Mutations in a minibinder against a DUF6483 family protein

The target was a DUF6483 family protein from Thermocaproicibacter melissae.

Target sequence: MFYENDWVMRQINMLVQFAARVIFHKDTVEYDIEDESNLTDTDDLYLKIQKLLQEGKICEAEDLLFENRSDTEAYLTLALDFYQKLSKMSDEELEQHNFSRQEIYDGLKEVLFRFKGMPELPVEL

Starting binder: QEEEESSSSSFFSGSSEEKLEYIKKIFLKMYEEFQQQYEKNFDEEELKRDLEFFLQNFLFFLAVFAQ

Folding the sequences together gives this model.
């Protein structure tokens, strides 16, 4: 009996790493609030998404992510962080909250497909 | 708060070919890393599927990035 989840997880990780290296010059990406006394619009979105995830509302969190789509690097960082965190959940955890690894992959591709902001390439090309 | 750095604008005033070369370098490096993982536990069917997805993701990223 074959188990396809490991393969889909590798695809998600590869795509996140590809995006992180191309856009941010890093192996991974993590969203951080830089100044908690001066929250940006993306910081507010992050906090709302984290609350929904804590409540197990993964589908709603993804819906909110797309409803507040932006062409900024901060938004893309948030989106990559979101899917990377979901990819680390177990299959059981995802299924309990009506989500799947295929939906992670599809959502991640949609975020990247819609992104129109291209960051500058690094100096040492 | 004075940050007058004028070097950034000329990086990619150039061509899609420069963007393509950058993306290609990253793809090739990730492909090499991926192959090293497979040398220890080789499964040809799994490798073929992963390589097809590697190529598809590379082409997807080219479509997004090099527009």
């Amino acid at each position: 009996m074959f188990y396809e989840n490991d393969w889909v997880m590798r695809q998600i990780n590869m795509l996140v790493q590809f995006a992180a290296r191309v856009i941010f010059h890093k192996d991974t990406v993590e969203y951080d609030i830089e100044d908690e006394s001066n929250l940006t619009d993306t910081d507010d979105l992050y906090l709302k998404i984290q609350k929904l995830l804590q409540e197990g509302k993964i589908c709603e969190a993804e819906d909110l992510l797309f409803e507040n789509r932006s062409d900024t690097e901060a938004y893309l960082t948030l989106a990559l962080d979101f899917y990377q965190k979901l990819s680390k959940m177990s299959d059981e955890e995802l299924e309990q909250h009506n989500f799947s690894r295929q939906e992670i992959y599809d959502g991640l591709k949609e975020v990247l497909f819609r992104f129109k902001g291209m960051p500058e390439l690094p100096v040492e090309l | 708060q004075e940050e007058e750095e004028s070097s950034s604008s000329s990086f990619f005033s150039g061509s899609s070919e420069e963007k393509l070369e950058y993306i290609k370098k990253i793809f090739l490096k990730m492909y090499e890393e991926f192959q090293q993982q497979y040398e220890k536990n080789f499964d040809e069917e799994e490798l073929k599927r992963d390589l097809e997805f590697f190529l598809q993701n590379f082409l997807f990223f080219l479509a997004v990035f090099a527009q």

All structures and outcomes here are computational predictions, not laboratory measurements.

1. Tyr22→Trp, in the binder's helix 2, was predicted to impair binding. The tyrosine had hydrogen-bonded to the target's His25 and Arg21 backbone while resting against Val22, Leu121 and Pro122. The mutant could not be placed reliably, so a poor fit of the larger ring is only a guess. The starting design remained the template, the best design so far.

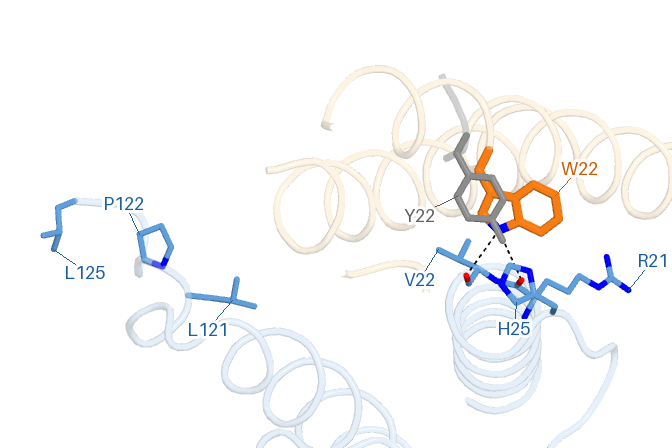
Tyr22→Trp near target Arg21, Val22 and His25, with the old side chain gray, the new one orange and target residues blue. Only one of the repeated predictions is pictured each time, with dashes for its possible hydrogen bonds; the text goes by what most predictions agree on, which may be fewer bonds.

2. Phe53→Ala and Asn57→Ala, in helix 3, made a much better predicted binder, which became the template. Ala53 kept target Trp7 and Gln11 and added Arg10 and Met14. Ala57 gave up a hydrogen bond to target Tyr105 but reached Met14 and Phe18 as well as Leu15. Smaller side chains probably let the helix settle closer, though neither mutation was tested alone.

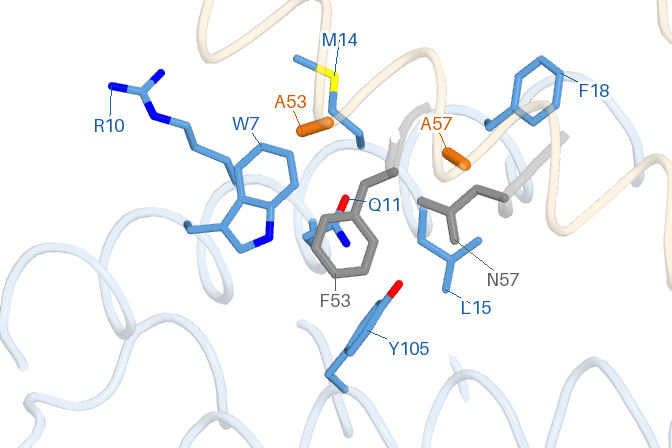
Phe53→Ala and Asn57→Ala with target Trp7, Met14, Leu15, Phe18 and Tyr105.

3. Glu5→Pro, in the N-terminal loop, and Tyr22→Arg were together expected to help, and both were kept. Position 5 made no lasting contact either way. Arg22 lay against target Val22 and His25, without tyrosine's hold on Leu121, Pro122 and Leu125. Meanwhile binder Ser10 hydrogen-bonded to target Glu73, and binder Phe11 and Phe12 met target Val22 and Ile23, respectively. This engagement of helix 1 may explain the gain.

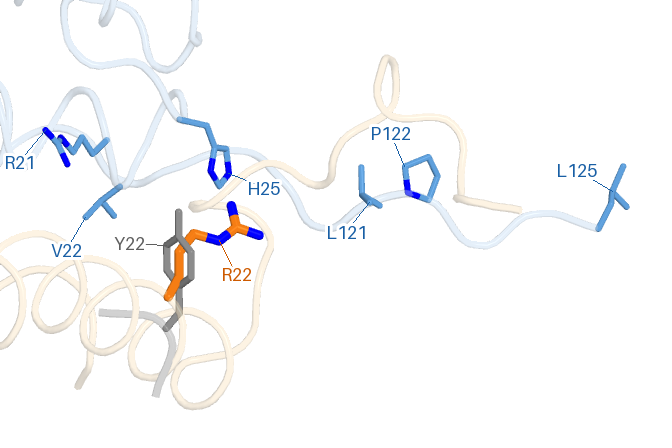
Tyr22→Arg with target Val22, His25, Leu121, Pro122 and Leu125.

4. Glu33→Lys in helix 2 and Phe54→Tyr in helix 3 gave a far poorer predicted binder and were dropped. Lys33 replaced a salt bridge to target Arg21 with a close approach of positive charges, while Tyr54 still touched target Met14 and Phe18. Repulsion is the likelier cause, but a hydroxyl in that nonpolar patch may also have been costly.

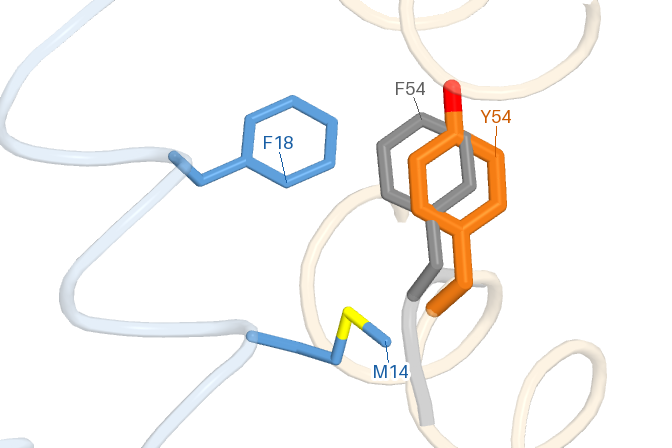
Phe54→Tyr beside target Met14 and Phe18.

5. Phe11→Tyr, in helix 1, was expected to hurt badly and was not kept. The ring left target Val22 and Ile23, the binder shifted, and its neighboring Phe12 lost target Ile23 and Leu76. Only a hydroxyl had been added, suggesting that this hydrophobic spot accommodates it poorly.

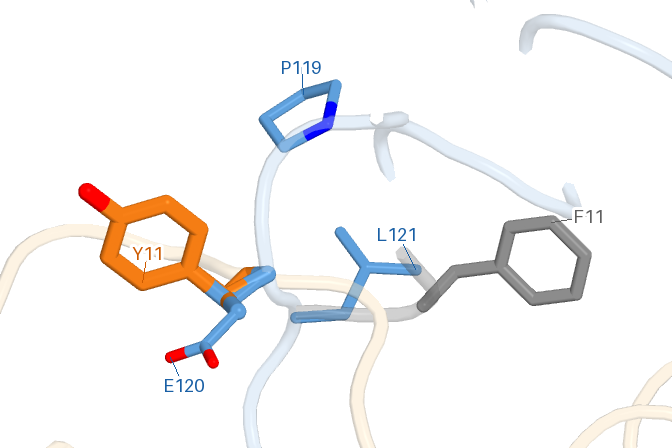
Phe11→Tyr near target Pro119, Glu120 and Leu121, with the old binder overlaid on the new pose.

6. Gln56→Asn, in helix 3, was predicted to impair binding, so the template stood. Glutamine had only grazed target Gln11, whereas the shorter amide hydrogen-bonded to it. Binder Glu52 also gained a hydrogen bond to target Trp7, while binder Asp50 lost target Met14. These contacts do not clearly explain the decline.

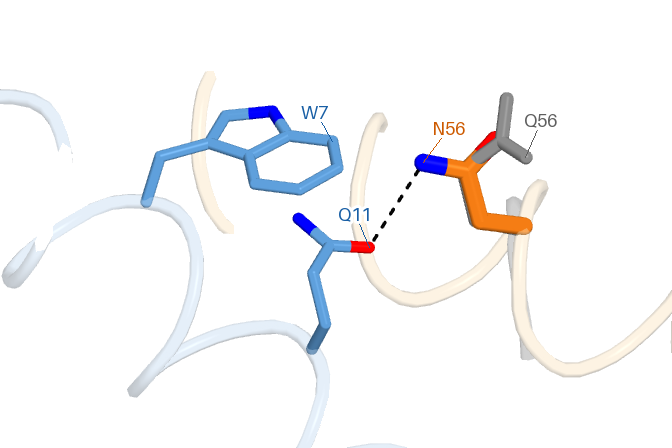
Gln56→Asn with target Trp7 and Gln11.

7. With Phe61→Leu and Phe65→His, late in helix 3, the design was expected to be a much weaker binder and was set aside. Phe61 had nestled among target Leu15, Phe18, Ala19, Val22, Ile23 and Leu112; leucine reached only Phe18. His65 lost target Leu112 and merely brushed Pro119. An underfilled hydrophobic pocket is a plausible cause, although the mutations were not separated.

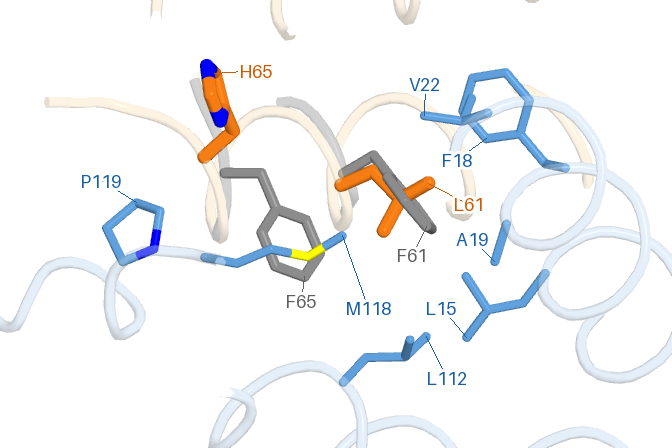
Phe61→Leu and Phe65→His with target Leu15, Phe18, Val22, Leu112 and Pro119.

8. Arg22→Asn and Phe60→Met, in helices 2 and 3, were predicted to impair binding severely, and neither was retained. The short asparagine lost target His25 and scarcely reached Val22. Met60 kept target Leu15 and Lys109 but traded Leu112 for Phe113. Lost reach at position 22, the missing ring at 60, or both could be responsible.

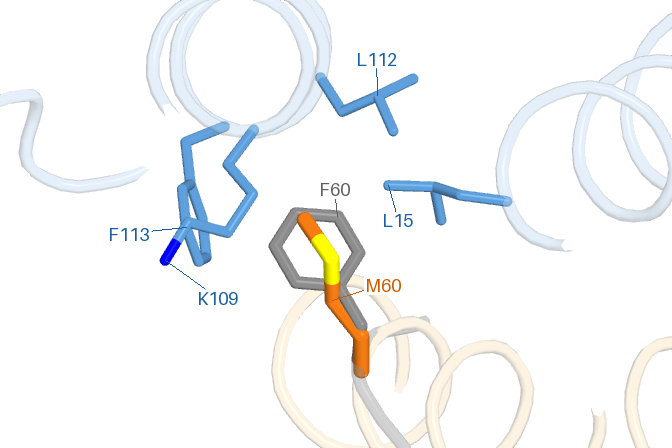
Phe60→Met among target Leu15, Lys109, Leu112 and Phe113.

9. Gln56→Glu and Phe60→Trp left predicted binding about the same, and the template stayed. Glu56 hydrogen-bonded to target Gln11, and Trp60 preserved the contacts with target Leu15, Lys109 and Leu112. A larger aromatic seemed to fit, unless opposing effects cancelled.

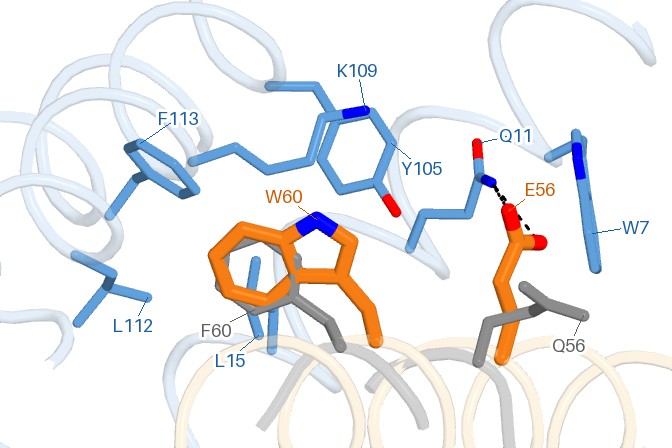
Gln56→Glu and Phe60→Trp with target Gln11, Leu15, Lys109 and Leu112.

10. Ile26→Val in helix 2 and Glu52→Gln in helix 3 were expected to make little difference and were not adopted. Valine covered target Phe18, Arg21 and Val22 as isoleucine had, so the extra carbon appeared dispensable. Gln52 settled against target Trp7 without evident benefit.

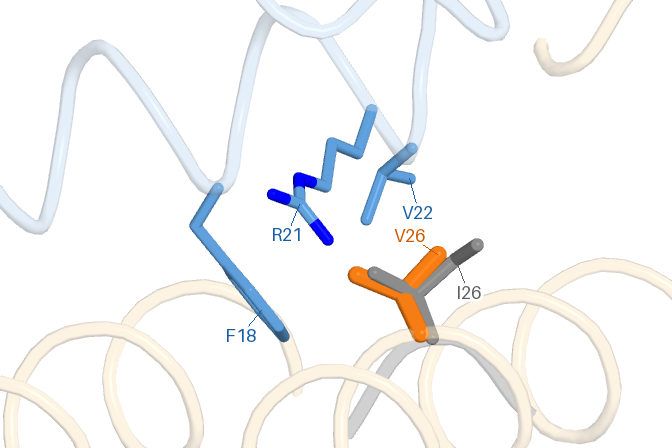
Ile26→Val against target Phe18, Arg21 and Val22.

11. Phe12→Met in helix 1, with Glu33→Gln, produced a much poorer predicted binder, which was discarded. Phe12 had touched target Ile23, Leu76, Phe115 and Gly117; methionine found no stable partner, and the binder moved. Gln33 reduced the salt bridge with target Arg21 to a hydrogen bond. Losing either the aromatic anchor or the charge pair could have mattered.

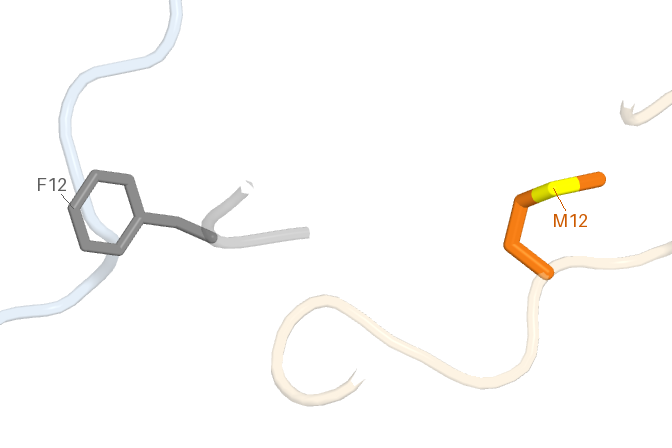
Phe12→Met, with the old binder overlaid on the new pose and no target residue near enough to draw.

12. Phe61→Tyr was predicted to impair binding sharply, so phenylalanine stayed. Tyrosine hydrogen-bonded to the target's Leu15 backbone but lost Val22 and Ile23, as did binder Phe11 in the shifted complex. The pocket apparently could not satisfy a hydroxyl without disturbing the surrounding packing.

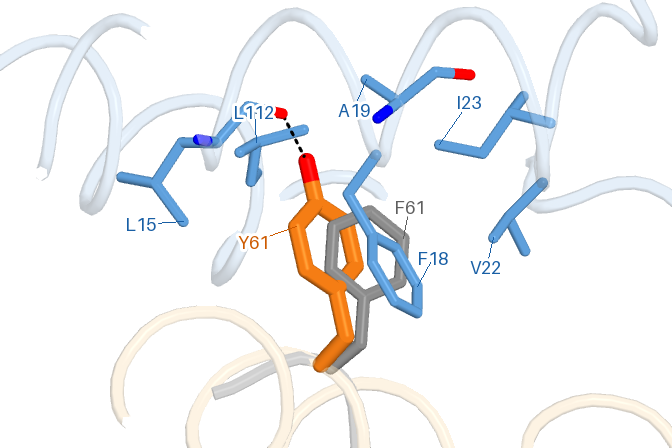
Phe61→Tyr among target Leu15, Phe18, Ala19, Val22, Ile23 and Leu112.

13. Phe11→Trp and Glu46→Ala, in helices 1 and 3, were expected to hurt and were left behind. Trp11 kept target Val22 and Ile23, adding Met118, Pro119 and a hydrogen bond to the Gly117 backbone. However, Ala46 could not form the salt bridge to target Arg10, and binder Phe12 lost target Leu76. Those losses may have outweighed the new contacts.

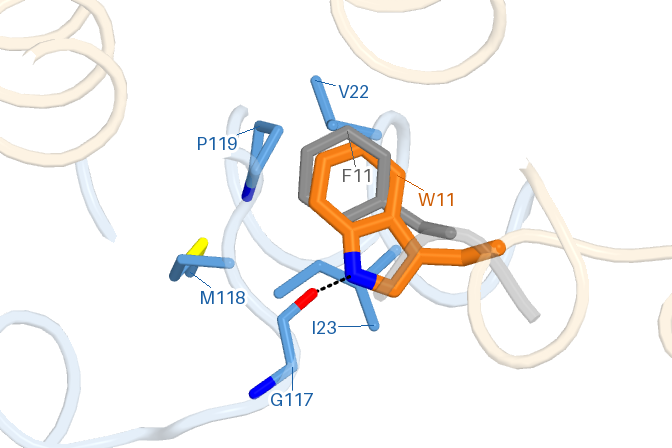
Phe11→Trp with target Val22, Ile23, Gly117, Met118 and Pro119.

14. Arg22→Gln with Ile26→Val gave a comparable predicted binder that did not replace the template. Gln22 hydrogen-bonded to the target's His25 and Val22 backbone, and Val26 again preserved isoleucine's contacts. Unlike asparagine in trial 8, glutamine seemed long enough to stand in for arginine.

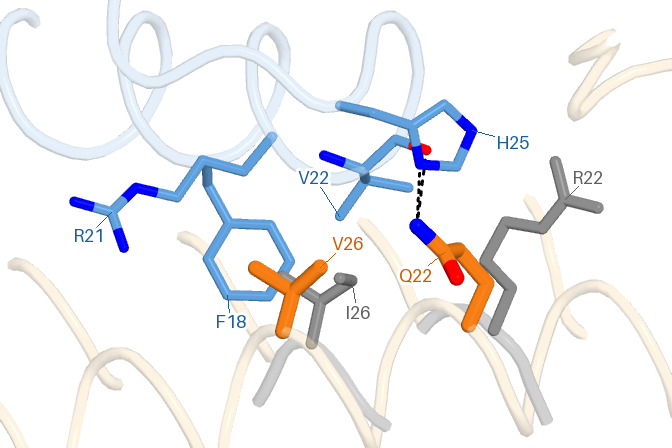
Arg22→Gln and Ile26→Val with target Phe18, Arg21, Val22 and His25.

15. Ser8→Ala in helix 1 and Gln56→Glu were predicted to improve binding, and both entered the template. Where serine had made no persistent contact, Ala8 lay against target Phe24 and Glu73 and formed a backbone-to-backbone hydrogen bond with Ile23. Binder Ser6 and Ser7 joined this patch, with Ser6 replacing Ser10 as the partner of target Glu73. Glu56 again hydrogen-bonded to target Gln11. Since that bond had accompanied no gain in trial 9, the helix-favoring alanine may have mattered more, but it was never isolated.

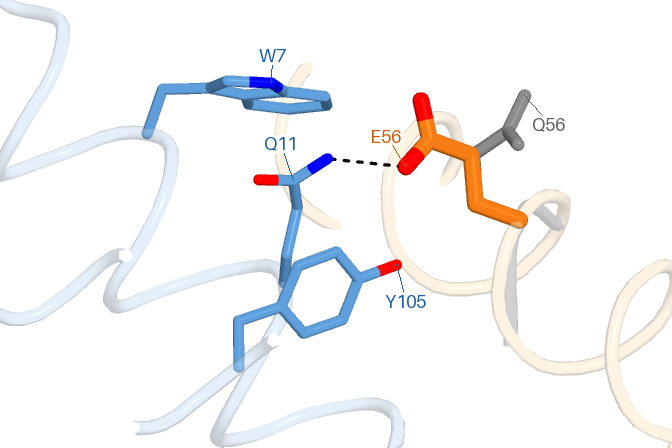
Gln56→Glu with target Trp7, Gln11 and Tyr105.

16. Phe11→Gln and Phe60→Arg were expected to yield a far weaker binder and were rejected. Phe11 had covered target Val22 and Ile23, and Phe60 target Lys109 and Leu112. No trustworthy binding arrangement emerged for the mutant. Polar replacements presumably suited these surfaces poorly, and arginine may have been repelled by Lys109.

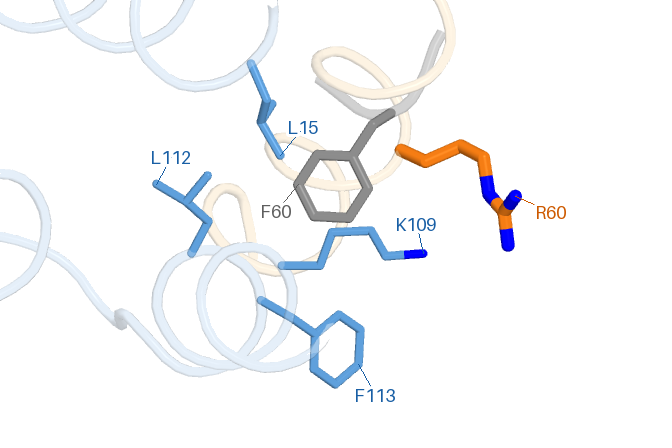
Phe60→Arg near target Leu15, Lys109, Leu112 and Phe113, with the variant overlaid on the earlier pose.

17. Phe54→Leu was a better predicted binder and became the template. Leucine touched target Met14 and Phe18 just as phenylalanine had, so the contacts alone do not explain the gain. A smaller side chain that remained hydrophobic may simply have fitted more comfortably.

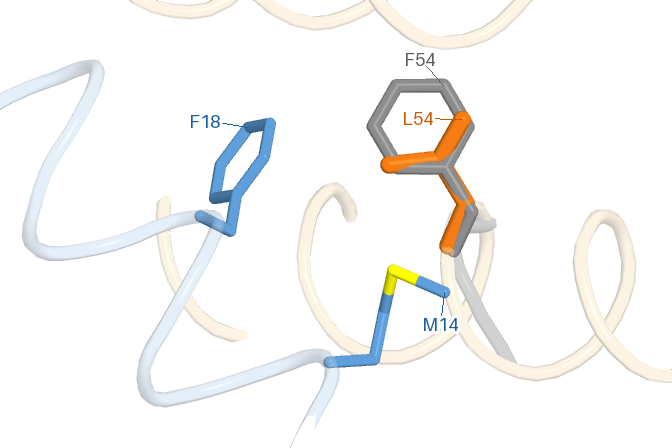
Phe54→Leu beside target Met14 and Phe18.

18. Phe27→Asp in helix 2 and Asp50→Phe in helix 3 were expected to hurt greatly, and the template was unchanged. Phe27 had rested on target Phe18, while Asp50 had formed a salt bridge with target Arg10 and touched Met14. The mutant's placement was too uncertain to interpret, but putting charge against a ring and removing an ion pair could each have contributed.

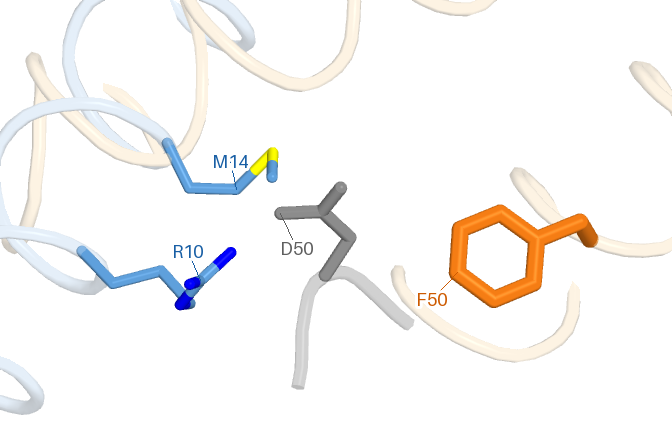
Asp50→Phe near target Arg10 and Met14, with the variant overlaid on the earlier pose.

The best design came from trial 17 and carried Glu5→Pro, Ser8→Ala, Tyr22→Arg, Phe53→Ala, Phe54→Leu, Gln56→Glu and Asn57→Ala. It was a far better predicted binder than the start, with a confidently modelled interface.

Final binder: QEEEPSSASSFFSGSSEEKLERIKKIFLKMYEEFQQQYEKNFDEEELKRDLEALLEAFLFFLAVFAQ

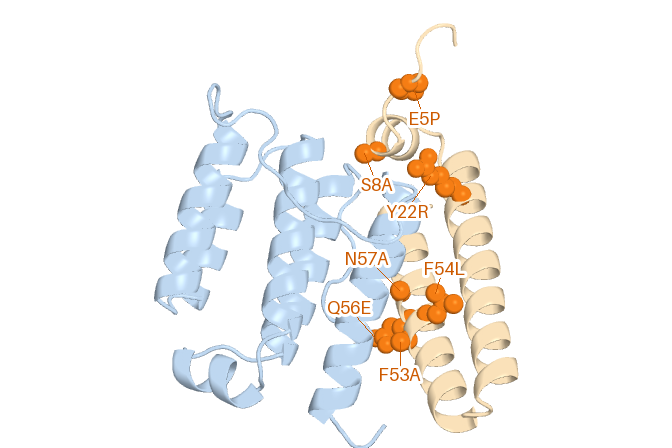
The final complex, with the target pale blue, the binder pale orange and side chains that differ from the start as orange spheres.

The predictions favor a binder that covers the target's hydrophobic surface around Met14, Leu15, Phe18, Val22, Ile23 and Leu112. Binder positions 11 and 61 did best with phenylalanine, and even tyrosine was very costly at either. Paired mutations also suggest keeping aromatics at 12, 27, 60 and 65. Less bulk was favored along the target's Trp7 to Phe18 stretch, with alanines at binder positions 53 and 57 and leucine at 54. Binder Ala8, against target Phe24, was favored together with Glu56, facing target Gln11.

Around this core, the predictions favor a long polar side chain, arginine or glutamine, at binder position 22, and accept isoleucine or valine at 26. They support acids at 33, facing target Arg21, and at 46 and 50, facing target Arg10, though only through paired mutations. They argue against putting polar groups on the hydrophobic anchors, breaking those salt bridges, or trading snug packing for an extra hydrogen bond.